Mutations in an antibody Fv designed against the bacterial RNA-binding protein KhpA

KhpA target sequence: MSHNKHNDDSDLTGLVEYIAKSLVDDPTQVKVRRRDSNNAVILELKVAPQDTGRIIGKGGRVANAIRNLLRVGESDSRSKRVILKIQ

Starting Fv sequence: VH: EVQLVESGGGLIQPGGSLRLSCSASEFDVGFVQMTWVRQAPGKGLEWVSIILSPRDIKYADSVKGRFSISRDDSRNTLYLQMNSLRAEDTAVYYCARGTPLIIDIGGPTALDIWGQGTMVTVSS VL: QSALTQPPSASGSPGQSVTISCTGTRSFKIEDDFISWYQQHPGKAPKLIISEASKRPSGVPARFSGSKSGNRASLTVSGLQTEDEADYYCSSLDFKTNSLVFGTGTKVTVL

Here is the predicted structure of the unmutated complex.
Amino acid sequence: MSHNKHNDDSDLTGLVEYIAKSLVDDPTQVKVRRRDSNNAVILELKVAPQDTGRIIGKGGRVANAIRNLLRVGESDSRSKRVILKIQ
Amino acid sequence: EVQLVESGGGLIQPGGSLRLSCSASEFDVGFVQMTWVRQAPGKGLEWVSIILSPRDIKYADSVKGRFSISRDDSRNTLYLQMNSLRAEDTAVYYCARGTPLIIDIGGPTALDIWGQGTMVTVSS
Amino acid sequence: QSALTQPPSASGSPGQSVTISCTGTRSFKIEDDFISWYQQHPGKAPKLIISEASKRPSGVPARFSGSKSGNRASLTVSGLQTEDEADYYCSSLDFKTNSLVFGTGTKVTVL
């Protein structure tokens, strides 16, 4: 059975990974992990240290744009909150 | 060294206003969540406010509408404007850096760098 | 009162272990990612000693450890030393209000 062949194939992990690789200088160090908690889905994004500022952006503007894109993918109001943790 | 230094505390009468400053060294305040935490004499720690951007600001209910947090990126400095001060606002005010960055909730997982604090006394 | 409750005090002799609890109320669920512990000596600023329930920042002695079970976080100080006498605070993000909450604080005394 192919992993995540249903609606989960639009996995938020893949979306974050794609966006992050497009923004950073060293895409080979981009790692995204999904972890579920009681109240949230946690997406842990790690990038090369020199790329952290590119992912956050001045005043958090880039990180906020990424969060808004994730919100479009979870239009169901009953869905768990999605948290982007930038490490 | 990575450092936060608060200033602007002092003695003020109830109803007065005071502006606290927090200067950051060796990191940019614009790329992290910055916080104010206060501690009344002999009491515990109480979160006051947090900022990531002008559109991503949160306040404790006890100060909402009276306090305003802001940041000057060109001076690498965090501010807390305190208006309509009350006796219960008497405390040492600390600024602190939040890491890692949590965007959606607007709160940090930890406060890894703290300043030395500045004392605010509100008394007649 | 605070949504995070700690015992007001704890004590131990040098070399022993002390464990401090931090318990969320029924309506305040704690999560590993958002639990941190702070040490505060008299007249000094708080210092981060545990983040994300169990991670120890660089420079914090290995005798400090943290854990979580259910809605209770714990800080353990093993091999207690006189300089560990301080106030200890837990902290967690409140998902309902999007605010940061500190525990009630625990004074640790080294006998």

In the starting model, VH CDR-H3 lay between the target strand carrying I83, K85 and I86 and the helix carrying A63, R67 and R71. VH CDR-H1 met the loop around G59, while VL reached R35, N38 and K85. Binder residues are marked VH or VL and numbered sequentially along each chain; unmarked residues belong to KhpA. All structures and binding effects were inferred by computation rather than observed. Each mutant was built from and compared with the baseline, the best design up to that point.

With L to K at position 101 and I to L at 102 in VH, plus D to N at 33 and F to A at 95 in VL, predicted affinity diminished. The mutant could not be placed reliably. VH L101 had packed against I56, VL F95 against N39 and I83, and VL D33 had formed salt bridges with R35 and K85, so both nonpolar contact and charge pairing may have suffered.

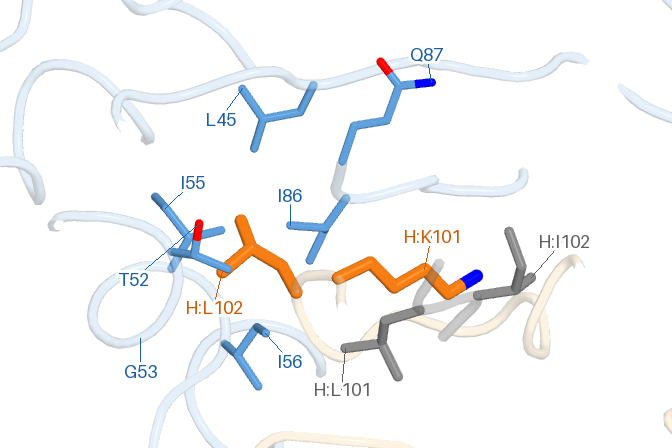
VH L to K at 101 and I to L at 102 are overlaid on the baseline pose near I56 and I86, with old side chains gray, new ones orange and target residues blue. Here and below, any dashes link polar atoms that lie close in one sampled model; the text counts only contacts that most of the models share.

The binder was changed by I to K at VH position 103 and F to A at VL position 95, and modelled binding was impaired. No dependable complex emerged. VH I103 had rested against A63 and R67, where a lysine would plausibly be repelled by the arginine.

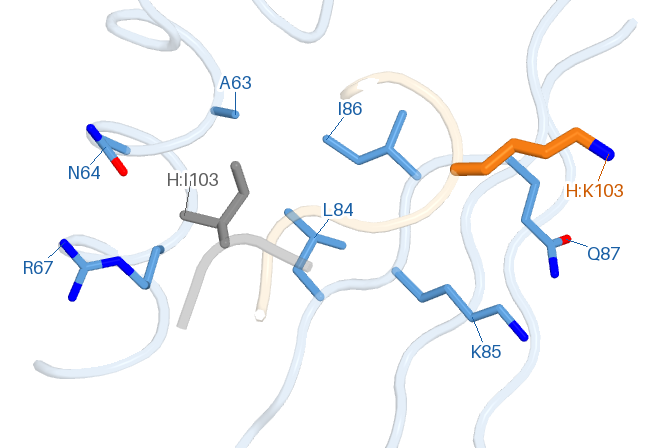
VH I to K at 103 is overlaid on the baseline pose near A63, N64 and R67.

Carrying G to D at position 30, F to V at 31, S to T at 53 and P to R at 100, all in VH, the Fv was predicted to be a weaker binder. Its placement was uncertain. Valine may have covered less of the G53 to K58 region than VH F31, and arginine introduced a like charge where VH P100 had touched K85.

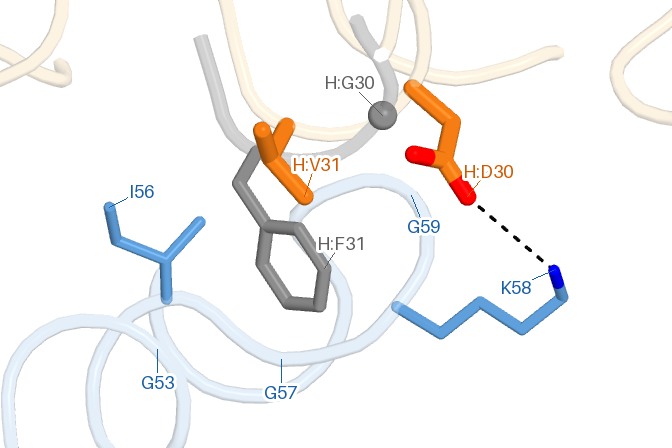
VH G to D at 30 and F to V at 31 are shown with I56, K58 and G59.

The mutant with F to N at position 31 and D to W at 104 in VH was expected to be less able to bind. Its contacts could not be assigned, but tryptophan could not replace the salt bridges from VH D104 to R67, R71 and R81.

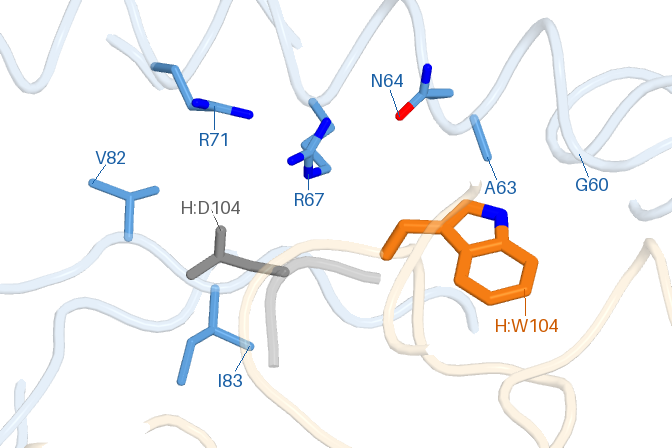
VH D to W at 104 is shown with R67, R71 and I83.

With F to D at position 31, Q to D at 33, I to L at 103 and D to N at 104, all in VH, predicted affinity improved, and this mutant became the baseline. The pose shifted. VH D31 exchanged aromatic packing for hydrogen bonds to the G59 and G60 backbone. VH L103 packed against A63, I66 and L84 and paired its backbone with L84. VH N104 lay against I83 without the former salt bridges, but VH D33 now paired with R67 and VH D56 with R71, which may have compensated.

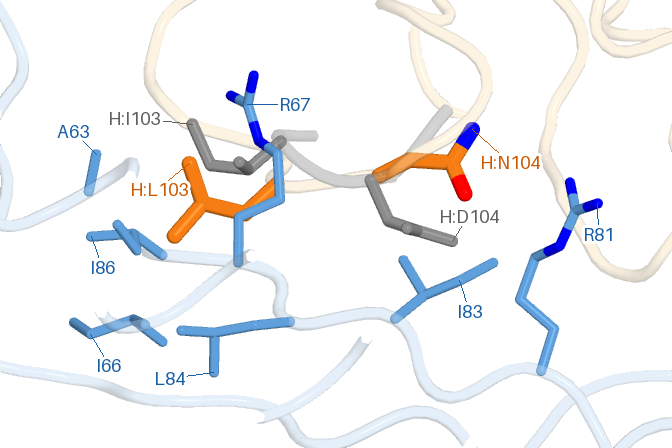
VH I to L at 103 and D to N at 104 are shown with A63, R67, I83 and L84.

The binder was changed by I to V at positions 102 and 105 in VH, with F to L at 34 and L to V at 93 in VL. A large predicted enhancement followed, and all four were carried forward. VH V105 kept contact with R67, L70 and R71 and added backbone hydrogen bonds to R71 and V82, suggesting that a smaller side chain let the loop settle along the strand. VH V102 still touched K85, VL L34 retained only I83, and VL position 93 stayed off the interface. Elsewhere, the VH S53 backbone bonded to N68 and R71, while VH D56 lost its salt bridge.

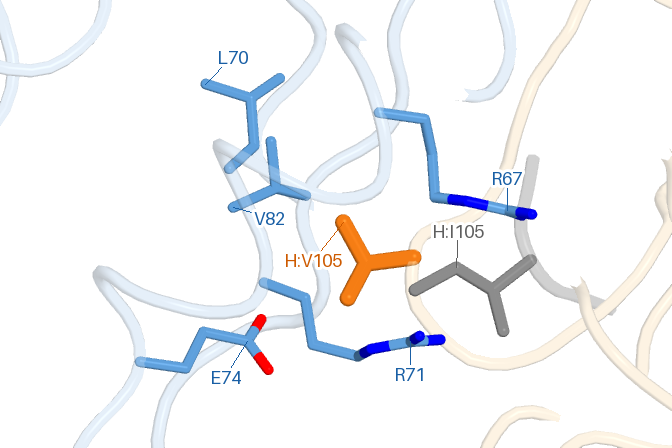
VH I to V at 105 is shown with R67, L70, R71 and V82.

Carrying R to P at position 97 and L to P at 103 in VH, with D to E at 32 and F to I at 95 in VL, the Fv was predicted to be a far weaker binder. No trustworthy pose was found. Proline lacks an amide hydrogen and probably disrupted the backbone pairing of VH position 103 with L84. The longer VL E32 may also have disturbed salt bridges to R35 and K85.

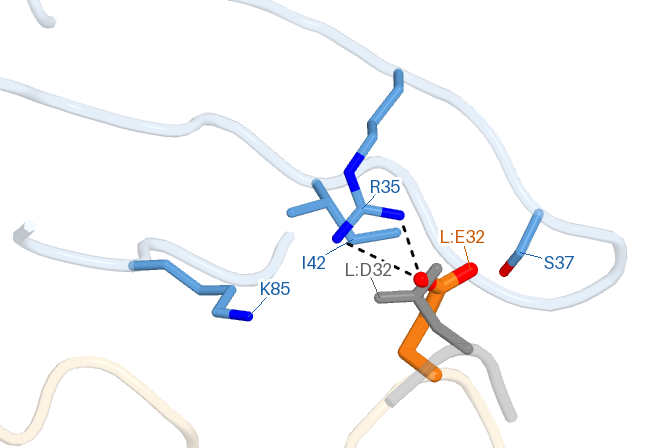
VL D to E at 32 is shown with R35, I42 and K85.

The mutant with P to D at position 54 and G to P at 98 in VH was expected to bind better and became the baseline. Where proline had only grazed the helix, VH D54 packed against N68 and formed a salt bridge with R71, which VH D56 also regained. VH P98 made no lasting contact but may have stiffened CDR-H3. The VH S53 backbone bonds were lost, as was a salt bridge from VH D28 to R61.

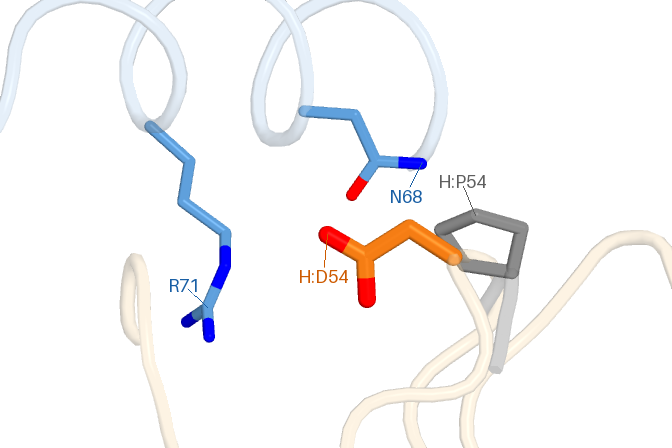
VH P to D at 54 is shown with N68 and R71.

With E to V at position 26, F to Y at 27, D to P at 31 and N to D at 104, all in VH, predicted affinity fell sharply. VH Y27 reached G59, and VH D104 gained a salt bridge to R81. However, VH P31 only brushed R61, VH V105 lost L70, and VH D56 no longer packed against R71. These modest changes did not readily explain so large a decline.

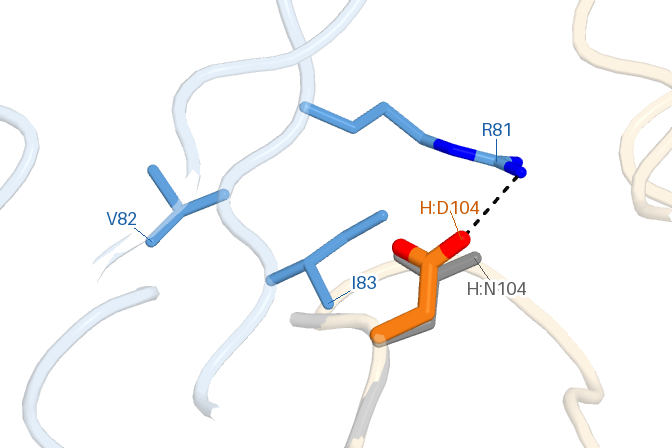
VH N to D at 104 is shown with R81, V82 and I83.

The binder was changed by D to I at position 31, D to W at 54 and G to W at 106 in VH, and F to D at 95 in VL. Modelled binding was severely impaired, and the complex was left undefined. Possible causes included loss of the VH D54 salt bridge, added bulk near R71, and a charge where VL F95 had covered A40 and I83.

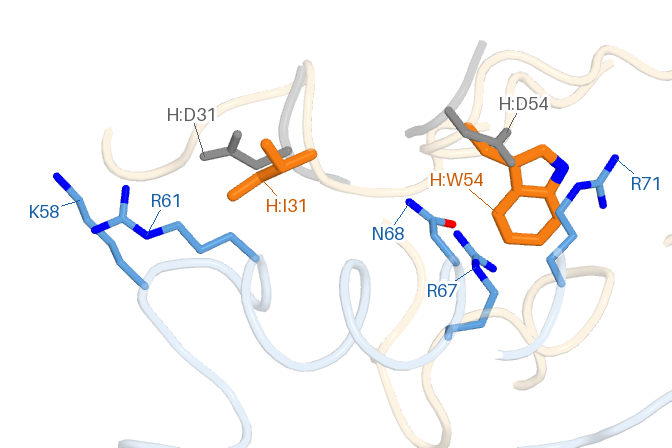
VH D to I at 31 and D to W at 54 are overlaid on the baseline pose near R61, N68 and R71.

Carrying S to I at position 53 and L to F at 103 in VH, with E to Q at 31 and F to Y at 95 in VL, the Fv was computed to be a much weaker binder. Its position remained unresolved. Isoleucine removed the hydroxyl of VH S53, which had hydrogen-bonded to N68, and a rigid ring may have fitted against A63, N64 and R67 less well than VH L103.

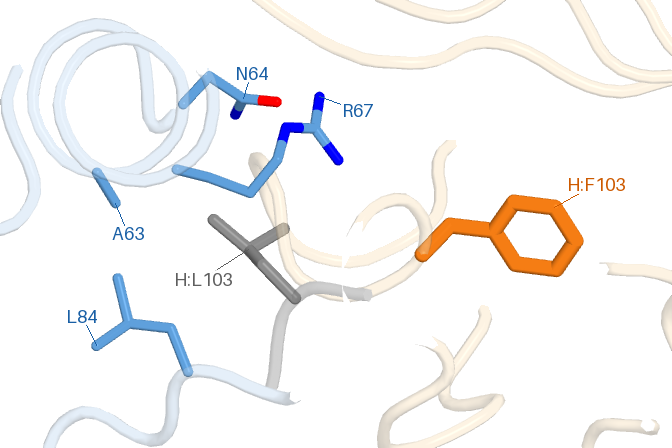
VH L to F at 103 is overlaid on the baseline pose near A63, N64, R67 and L84.

The mutant with D to W at position 31, V to Y at 32, L to K at 103 and N to L at 104, all in VH, was expected to be far less able to bind. VH W31 still met R61, VH Y32 bonded to the G59 and G60 backbone, and VH L104 packed against R81 and I83. VH K103 kept the L84 pairing and bonded to N64 but placed a positive charge beside R67. That repulsion, with the loss of L70 contact by VH V105, may have outweighed the gains.

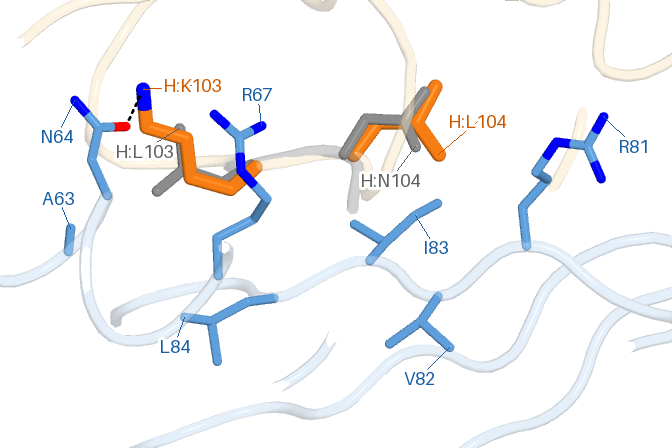
VH L to K at 103 and N to L at 104 are shown with N64, R67, R81 and I83.

With E to Y at position 26, D to E at 31 and P to T at 100 in VH, plus N to I at 98 in VL, predicted affinity diminished. VH E31 added a salt bridge to R61, VL I98 packed against R81, and VH T100 preserved contact with I56 and G60. The contacts did not account for the result.

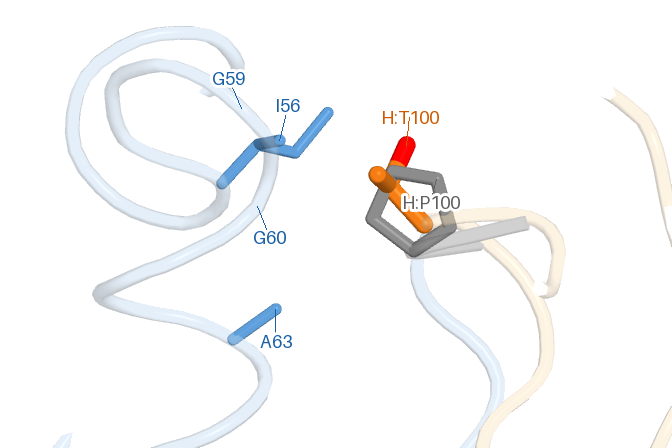
VH P to T at 100 is shown with I56 and G60.

The binder was changed by L to W at positions 52 and 103 and V to W at 105 in VH, and E to L at 31 in VL. A large predicted impairment followed, with no credible binding arrangement. The tryptophans probably crowded the helix around R67 and R71, and leucine could not reproduce the hydrogen bonds from VL E31 to S37, N38 and N39.

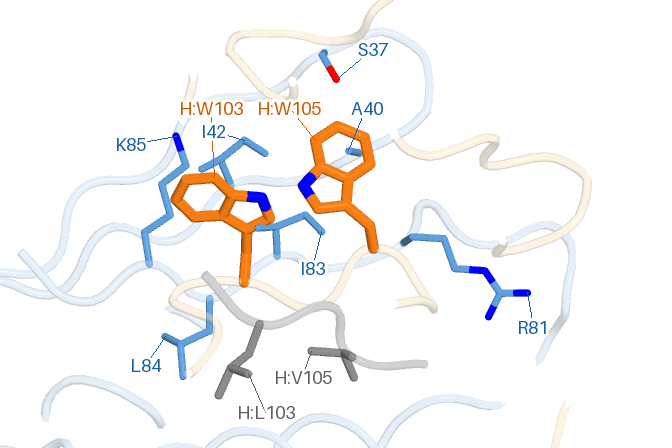
VH L to W at 103 and V to W at 105 are overlaid on the baseline pose near R81, I83 and L84.

Carrying F to M at position 27, R to P at 97 and L to W at 103 in VH, with L to V at 34 in VL, the Fv was predicted to be a far weaker binder. VH W103 kept the L84 pairing and reached I86 but left N64, while VL V34 still touched I83. Although VH D28 regained R61, VH V32 and VH P100 lost G60, and VL D33 approached the like-charged E44. The larger ring may have displaced neighboring loops.

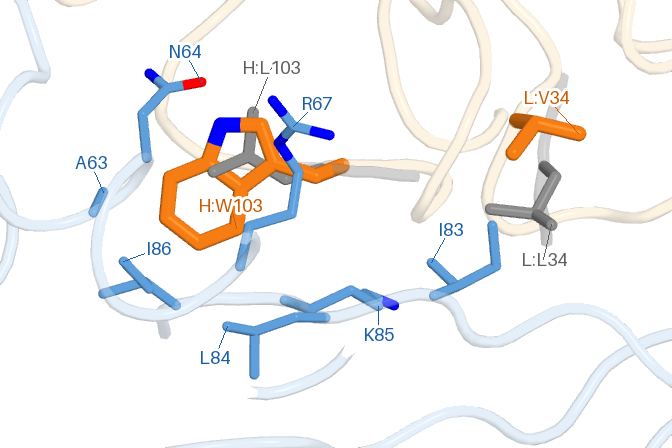
VH L to W at 103 and VL L to V at 34 are shown with A63, R67, I83, L84 and I86.

The best design overall was predicted to bind far better than the start. It had acquired D31, D33, D54, P98, V102, L103, N104 and V105 in VH, and L34 and V93 in VL.

Final Fv sequence: VH: EVQLVESGGGLIQPGGSLRLSCSASEFDVGDVDMTWVRQAPGKGLEWVSIILSDRDIKYADSVKGRFSISRDDSRNTLYLQMNSLRAEDTAVYYCARPTPLVLNVGGPTALDIWGQGTMVTVSS VL: QSALTQPPSASGSPGQSVTISCTGTRSFKIEDDLISWYQQHPGKAPKLIISEASKRPSGVPARFSGSKSGNRASLTVSGLQTEDEADYYCSSVDFKTNSLVFGTGTKVTVL

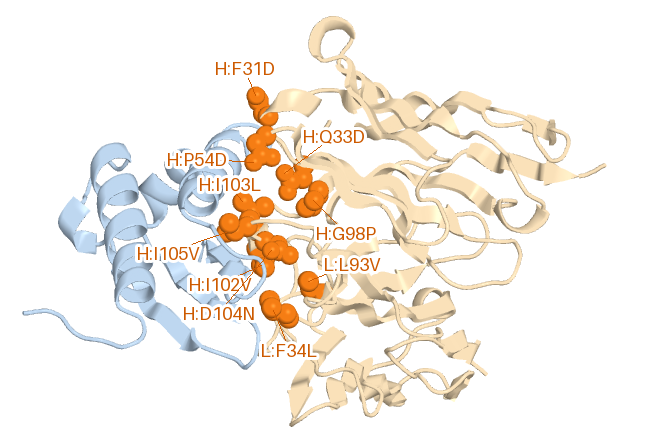
The final complex is shown with KhpA pale blue, the Fv pale orange and side chains differing from the start as orange spheres.

The predictions favored a CDR-H3 running along the target strand, with the backbones of VH L101, VH L103 and VH V105 paired to I86, L84 and V82. Moderately sized aliphatic side chains suited these positions, packing against I56 and the helix from A63 to R71. Acidic residues matched the surrounding positive charges: VH D33 at R67, VH D54 and VH D56 at R71, VL D32 and VL D33 at R35 and K85, and VL E52 at K85. VL L34 and VL F95 supplied nonpolar cover for I83, and VL E31 hydrogen-bonded to the S37 to N39 loop.

The predictions disfavored mutants with lysine, proline or aromatic residues at VH position 103, tryptophans near R71, or any tested replacement of VL F95. Because mutations were always made in groups, these preferences were inferences, and none could be credited to one position alone.